User: The target is the anti-sigma F factor antagonist: MVNYSLEHKNLYIEFMCSELDHHVANEIREEIDNLLSVNQVKNVVFNFENINFMDSSGIGVIIGRYKKISNEGGRVSVINISSRVKKIFDLSGLNKIIGIYDTYEEALSSL
The starting nanobody, numbered sequentially along its chain, is: QVQLQESGGGLVQPGGSLRLSCAASGTLADIFALGWYRQAPGKERELVASITSEDVTDYAESVEGRFTISRDNVKNTLYLQMNSLKPEDTAMYYCRDEDEGSWGQGTQVTVSS

Folding the sequences together gives this model.
């Protein structure tokens, strides 16, 4: 359900689904949590380019990983978010704690 | 670490009302996204209602206008007020911590005459 790469403790995750919702959230949560358990990860960047909708389960996937990473002093960022999904993000309050950027490089430079 | 326990289910006649409660063992205010789900016999578990820490709510089309999700961070409890109940609402109801993906044990709601 996700493609990933890891470089210098920065985990890049691309969602391969079009909707980040309760139908896929359990599988995605397990995939990401496994990656976090078997690797040394400081920061996570989520690529939302394929995502055109998100429900509360999708929000939970993001915030639950934010809590894990933030608890160890790392950061979580989002790139390539559509205007439609950004509206969901902002209304849910995620924009207050997760940075939104246009590119991976911008997300990394926001240290 | 937050444990969830549902209550308030039971047998009710069509047109009746029930209020489900989901008690949290930790601090409910620390959970960003919460949901109520239901599973009828032979069906997949489906999202019924959701609420965020900013009190943004969403409902399945089948329950909109009849069900209300709410949270009380002082009492550490998530609620689902269910009005105008129909036989189709018969299911096991679960609350969920969407941040961690954890479930409560479920409470049965049965709507029949």
């Amino acid at each position: 359900m996700v493609n990933y790469s890891l470089e210098h403790k920065n985990l890049y995750i691309e969602f391969m689904c079009s909707e980040l919702d309760h139908h896929v959230a359990n599988e995605i949560r397990e995939e990401i949590d496994n990656l976090l358990s078997v690797n040394q990860v400081k920061n996570v960047v989520f690529n939302f380019e394929n995502i055109n909708f998100m429900d509360s389960s999708g929000i939970g996937v993001i915030i639950g990983r934010y809590k894990k990473i933030s608890n160890e002093g790392g950061r979580v960022s989002v790139i390539n978010i559509s205007s439609r999904v950004k509206k969901i993000f902002d209304l849910s309050g995620l924009n207050k704690i997760i940075g939104i950027y246009d590119t991976y490089e911008e997300a990394l430079s926001s240290l | 670490q937050v444990q969830l326990q549902e209550s308030g289910g039971g047998l009710v006649q069509p047109g009746g009302s029930l209020r489900l409660s989901c008690a949290a063992s930790g601090t409910l205010a620390d959970i960003f996204a919460l949901g109520w789900y239901r599973q009828a016999p032979g069906k997949e578990r489906e999202l019924v209602a959701s609420i965020t820490s900013e009190d943004v709510t969403d409902y399945a089309e089948s329950v909109e206008g009849r069900f209300t999700i709410s949270r009380d961070n002082v009492k550490n409890t998530l609620y689902l007020q269910m009005n105008s109940l129909k036989p189709e609402d018969t299911a096991m109801y679960y609350c969920r911590d969407e941040d961690e993906g954890s479930w409560g044990q479920g409470t049965q709601v049965t709507v029949s005459s």
Where do they meet?

Advisor: On a mostly helical site. The binder's Phe32, in CDR1, lies against the target's Ile59, Ile63 and Ser92 to Leu94. In CDR3, Glu98 meets the target's Arg29, Ser56 and Ser57, while Asp99 reaches its Ile63, Arg65 and Lys67. Framework residues Tyr37 and Leu47 rest on target His22.

All structures and outcomes here are computed predictions about the interface, not measurements. Each variant is made from, and compared with, the best design so far, called the template.

User: What does the swap D99E do?

Advisor: The model makes it less likely to bind, so the template stays. Glu99 keeps the aspartate's salt bridge to target Lys67 and its backbone hydrogen bond to Arg65, and also reaches the target's Arg29 and Gly60. These contacts don't explain the decline.

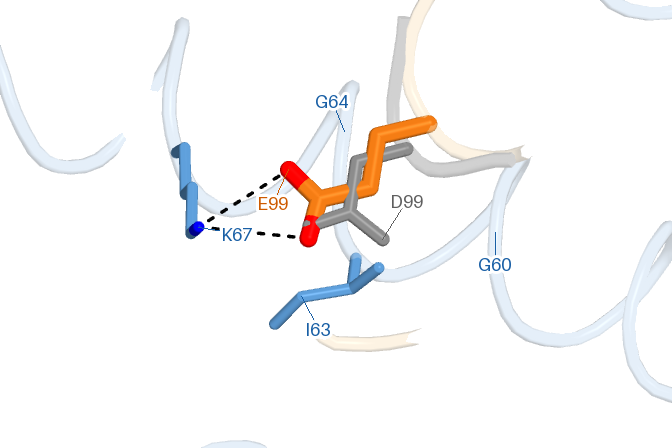
D99E, with the old side chain gray, the new one orange, and target Gly60, Ile63, Gly64 and Lys67 blue. Only one of the repeated predictions is pictured each time, with dashes for its possible hydrogen bonds; the text counts only contacts that most of the models share.

User: And E54D, in CDR2?

Advisor: It is about as likely to bind, by the model, and is not adopted. The shorter acid loses contact with target Ser92 but still pairs with target Lys96, suggesting that charge matters more than reach here.

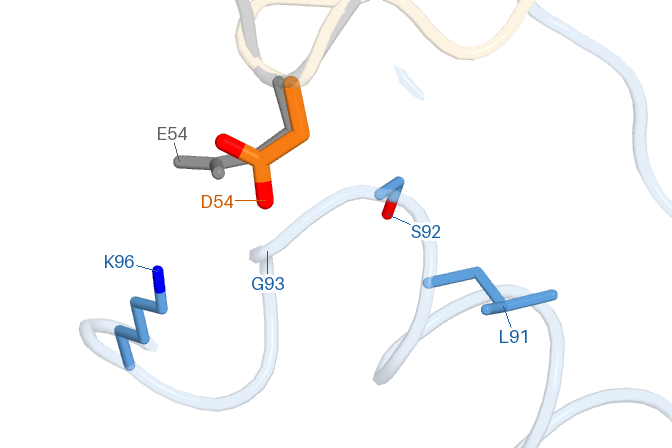
E54D beside target Leu91, Ser92, Gly93 and Lys96.

User: What about F32L with E98L?

Advisor: Binding becomes far less likely in the prediction, and the nanobody has no reliable placement. It gives up both the ring against target Ile59 and Ile63 and the carboxylate that hydrogen-bonds to target Ser57. Either loss could be responsible.

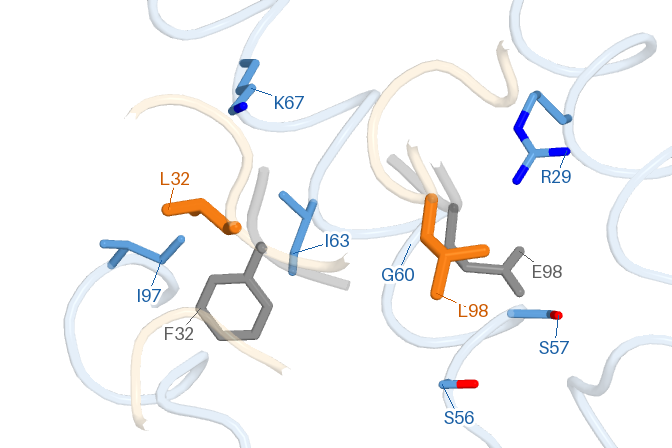
F32L and E98L near target Arg29, Ser56, Ser57 and Ile63.

User: How do F32P and R96P fare?

Advisor: This variant is far less likely to bind, by the model, which cannot settle on a pose. The Phe32 ring goes, as does the CDR3 arginine that hydrogen-bonds to target Asn26. Proline also restricts the backbone and may distort either loop.

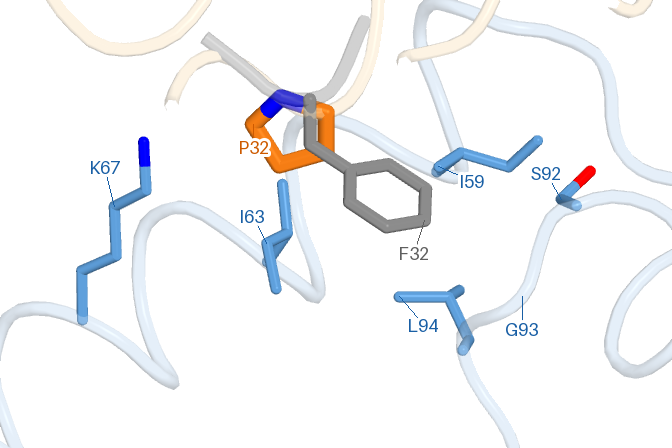
F32P, laid onto the template's pose, with target Ile59, Ile63 and Leu94.

User: What happens with E98A?

Advisor: The predicted chance of binding falls sharply, and the pose is uncertain. Alanine's methyl group cannot replace the glutamate's hydrogen bond to target Ser57 and offers less surface to Ser56. As a single swap, it points to Glu98 as an anchor.

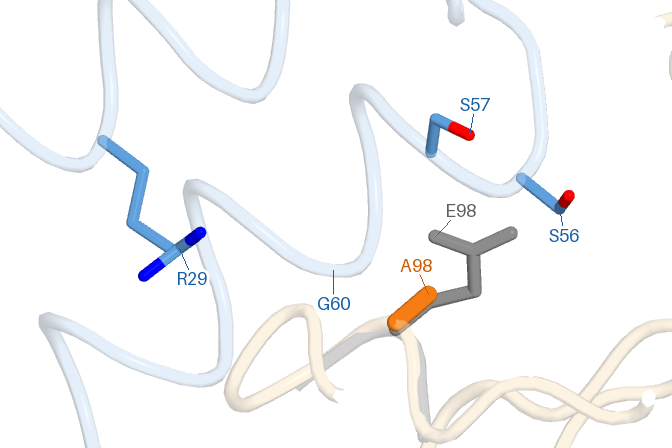
E98A among target Arg29, Ser56, Ser57 and Gly60.

User: And E98R?

Advisor: It too is far less likely to bind, by the model, with no dependable pose. A long polar side chain is apparently not enough. Arginine donates hydrogen bonds where glutamate can accept one from target Ser57, and it would bring positive charge near target Arg29.

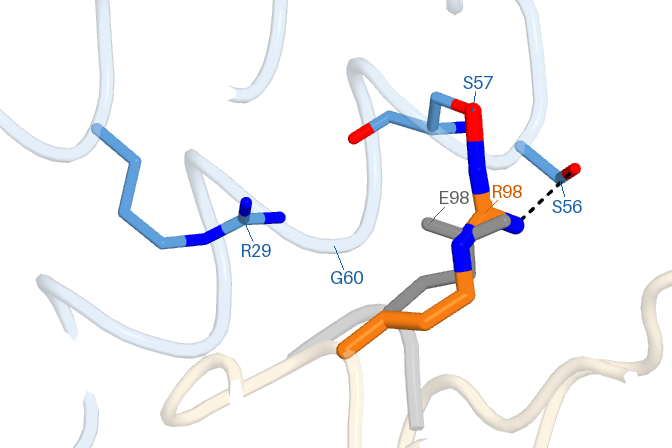
E98R among target Arg29, Ser56, Ser57 and Gly60.

User: What does D30E with D99M give?

Advisor: A variant the model finds much less likely to bind and cannot place with confidence. Asp30, in CDR1, bonds to target Lys67 through backbone, which glutamate could preserve, whereas methionine cannot form Asp99's salt bridge to that lysine. The lost charge is a plausible cause, though the swaps are not separated.

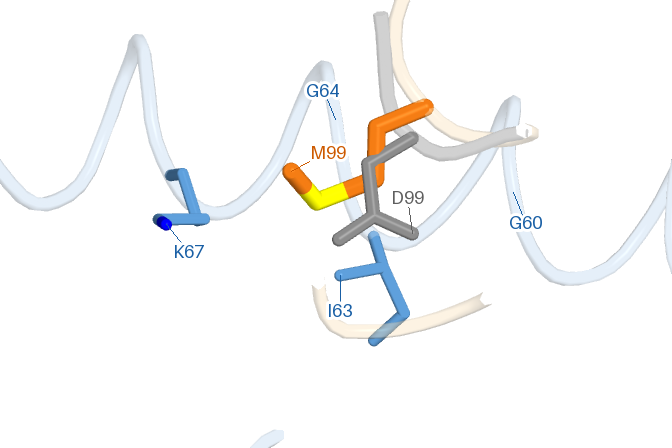
D99M beside target Gly60, Ile63, Gly64 and Lys67.

User: How about F32D with E98D?

Advisor: By the model, binding is far less likely, and no clear pose emerges. Asp32 would put a charge where the ring meets the target's hydrophobic Ile59 and Ile63, while Asp98 may be too short to reach target Ser57.

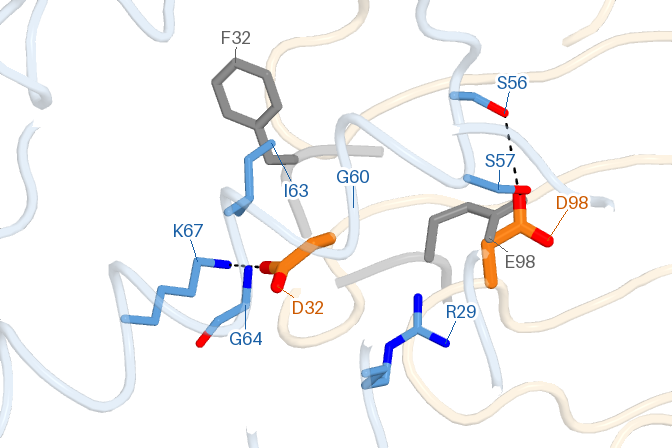
F32D and E98D near target Arg29, Ser56, Ser57 and Ile63.

User: What does D99S do?

Advisor: It leaves the nanobody far less likely to bind in the prediction, with its position unresolved. Serine is polar but neutral, so it cannot keep the salt bridge to target Lys67. Since glutamate costs less, the position seems to need an acid, preferably of aspartate's length.

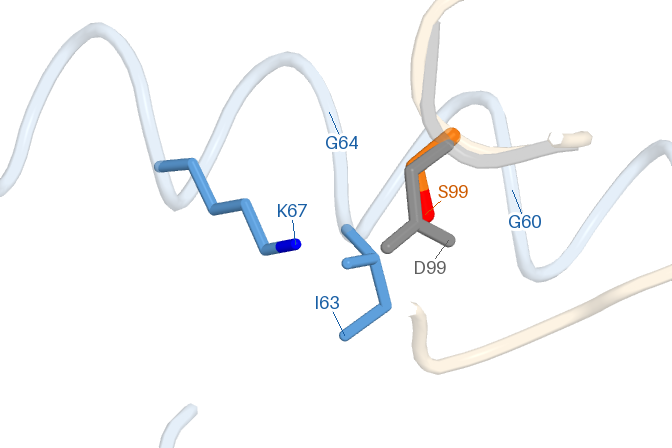
D99S beside target Gly60, Ile63, Gly64 and Lys67.

User: And F32Y with E98D?

Advisor: The model rates this pair less likely to bind and gives no trustworthy pose. Both swaps are conservative, but tyrosine adds a hydroxyl at a largely hydrophobic patch, and aspartate shortens the reach toward target Ser57. Either might contribute.

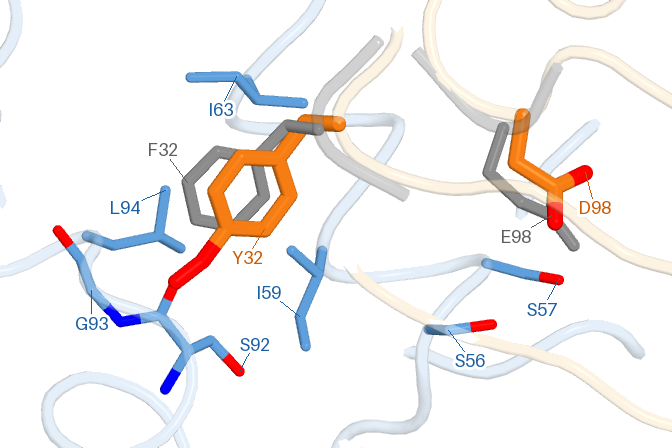
F32Y and E98D near target Ser56, Ser57, Ile59 and Ile63.

User: What about F32L alone?

Advisor: It is less likely to bind, by the model, and its placement is uncertain. Leucine is hydrophobic but may not cover the target's Ile59, Ile63 and Leu94 as the broad ring does. The drop is smaller than when E98L accompanies it, which again supports a role for Glu98.

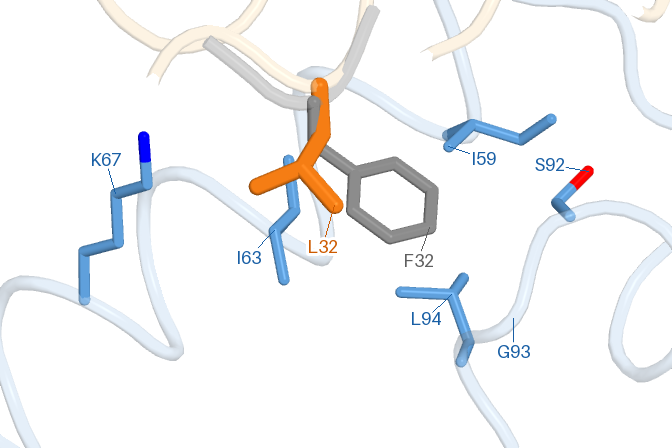
F32L facing target Ile59, Ile63, Ser92 and Leu94.

User: What happens with F32T and T52Q?

Advisor: The predicted likelihood of binding is about unchanged, and the template stays. Of the ring's target contacts, Thr32 keeps only Ile63. In CDR2, where Thr52 just grazes target Ile59 and Ser92, Gln52 lies against Ile59 and hydrogen-bonds to target Ser56 and Ser92. The binder's Glu98 gains a salt bridge to target Arg29, while its Glu54 loses the one to target Lys96. The gains may offset the losses.

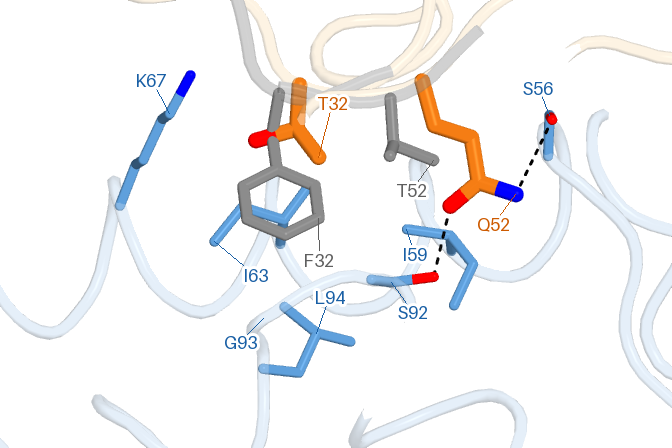
F32T and T52Q with target Ser56, Ile59, Ile63 and Ser92.

User: And D30W with F32W?

Advisor: The model finds binding about equally likely, so neither swap is kept. Trp30 retains the backbone hydrogen bond to target Lys67. Trp32 still meets the target's Ile63, Gly93 and Leu94, trading Ile59 and Ser92 for Ile97. The patch seems to accommodate a larger ring.

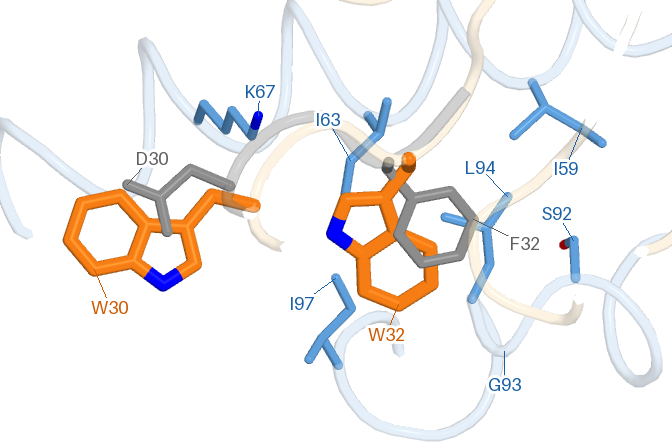
D30W and F32W with target Ile63, Lys67, Leu94 and Ile97.

User: How does E54V fare?

Advisor: Binding is less likely, by the model. Valine loses the salt bridge to target Lys96 and only brushes the target's Leu91, Ser92 and Gly93. With aspartate tolerated here, the missing charge is the probable cause.

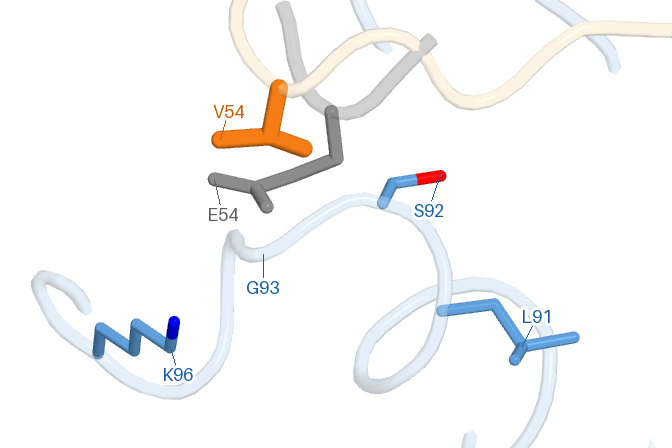
E54V beside target Leu91, Ser92, Gly93 and Lys96.

User: What about F32V with A33N?

Advisor: The variant is predicted to be far less likely to bind, and its pose is unsettled. Valine offers the hydrophobic patch less surface than phenylalanine, and asparagine may crowd the spot where the binder's small Ala33 meets target Ser56. Their shares are unknown.

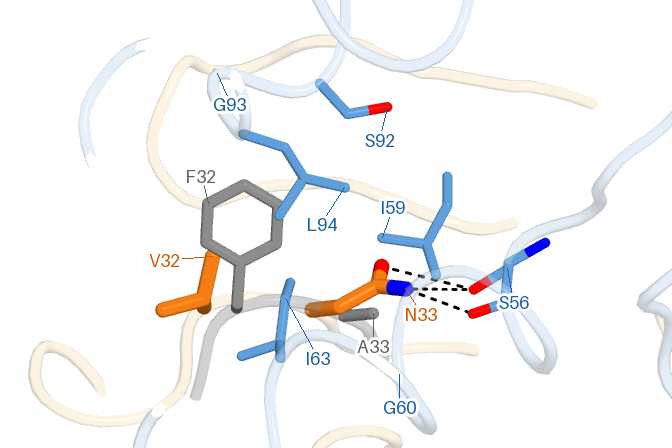
F32V and A33N near target Ser56, Ile59, Ile63 and Leu94.

User: What do D30E and T52V do together?

Advisor: They make the nanobody more likely to bind, by the model, and this variant becomes the template. Glu30 keeps the backbone hydrogen bond to target Lys67. Val52 replaces threonine's hydroxyl with a methyl, turning a glancing approach into close contact with target Ser56, Ile59 and Ser92. The binder's Asp58 now meets target Asp55 and hydrogen-bonds to Ser56, although its Phe32 leaves target Gly93 and its Glu54 loses the salt bridge to target Lys96. Closer CDR2 packing may explain the gain, but neither swap is tested alone.

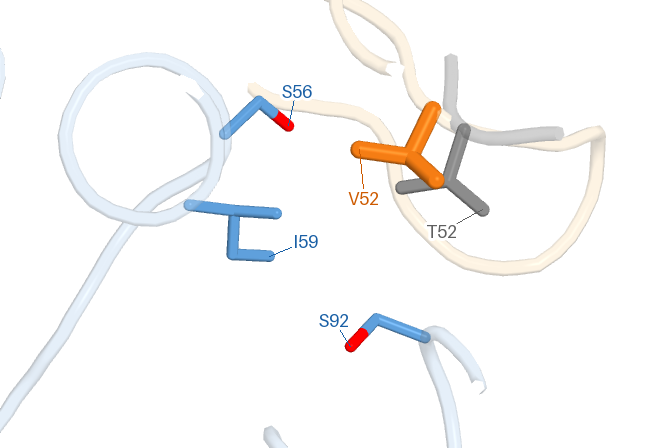
T52V with target Ser56, Ile59 and Ser92.

User: And R96Q?

Advisor: The model judges it more likely to bind, so it joins D30E and T52V in the template. Arg96 hydrogen-bonds to target Asn26 but sits near the positive target Arg29. Neutral glutamine keeps the bond and presumably relieves the repulsion. Elsewhere, the binder's Val56 gains contact with target Ile88, and its Asp58 comes near the like charge of target Asp55.

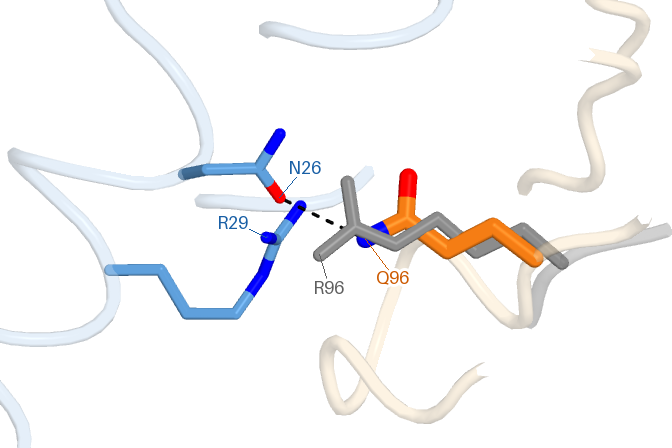
R96Q beside target Asn26 and Arg29.

User: What does G101Q do, in CDR3?

Advisor: Binding becomes far less likely, by the model, and the glycine stays. Gly101 hardly reaches target Arg29, whereas glutamine presses against both Arg29 and Asn26. The binder's Gln96 loses its hydrogen bond to that asparagine, and its Val56 leaves target Ile88. The added bulk may displace more useful contacts.

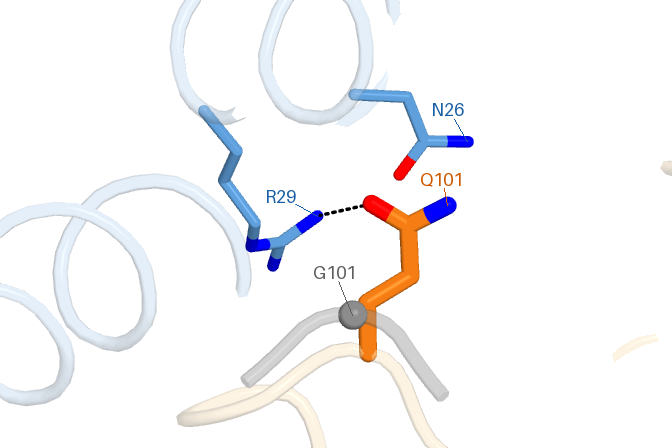
G101Q beside target Asn26 and Arg29.

User: How about S53G, in CDR2?

Advisor: This variant is far more likely to bind, by the model, and becomes the template. Neither serine nor glycine makes lasting contact with the target, so the effect appears indirect. The binder's Phe32 gains contact with target Ile97, its Tyr37 with target His22, and its Glu98 hydrogen-bonds to target Ser56. Binder Val56 leaves target Ile88 and Leu91, and binder Asp58 no longer has the charge of target Asp55 close by. Glycine's backbone freedom may let the loop, and with it the interface, settle differently.

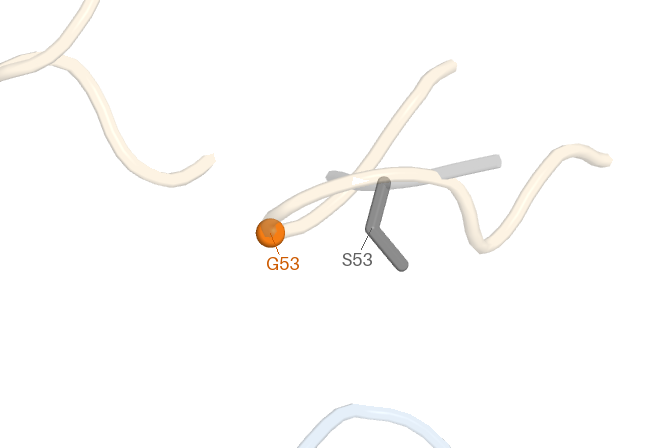
S53G, with the old binder laid onto the new pose and no target residue near enough to draw.

User: Which design comes out best overall?

Advisor: The one carrying D30E, T52V, S53G and R96Q: QVQLQESGGGLVQPGGSLRLSCAASGTLAEIFALGWYRQAPGKERELVASIVGEDVTDYAESVEGRFTISRDNVKNTLYLQMNSLKPEDTAMYYCQDEDEGSWGQGTQVTVSS
By the model, it is far more likely to bind than the starting nanobody, and its interface is predicted with confidence.

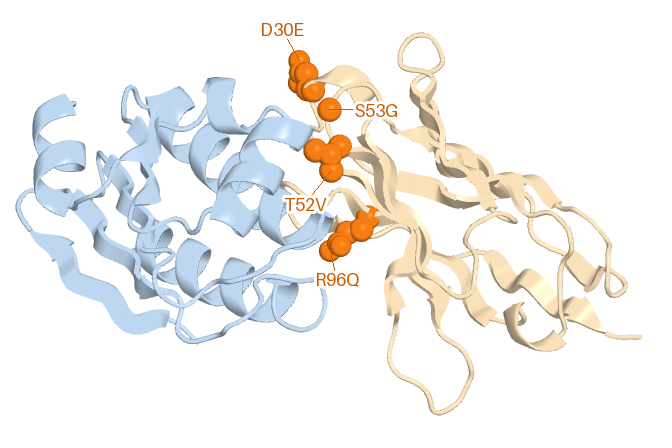
The final complex, with the target pale blue, the binder pale orange and the changed side chains as orange spheres.

User: What does this target want from a binder?

Advisor: The predictions favor an aromatic ring at binder position 32, against target Ile59, Ile63 and Ile97, and particular acids in CDR3: Glu98 for target Ser56 and Ser57, and Asp99 for target Lys67. Around these, they favor neutral Gln96 facing target Asn26, glycine at 53, and compact, hydrophobic Val52, whose benefit is seen only together with Glu30. The binder's Tyr37 and Leu47 cover target His22, though neither is varied.

They disfavor removing either of those acids, lengthening Asp99, placing positive charge near target Arg29, or crowding position 101 with glutamine. Shrinking Phe32 is also risky: it breaks even only as threonine paired with Gln52. An acid at 54 is preferred over valine in the starting design, although its salt bridge is absent from the final interface.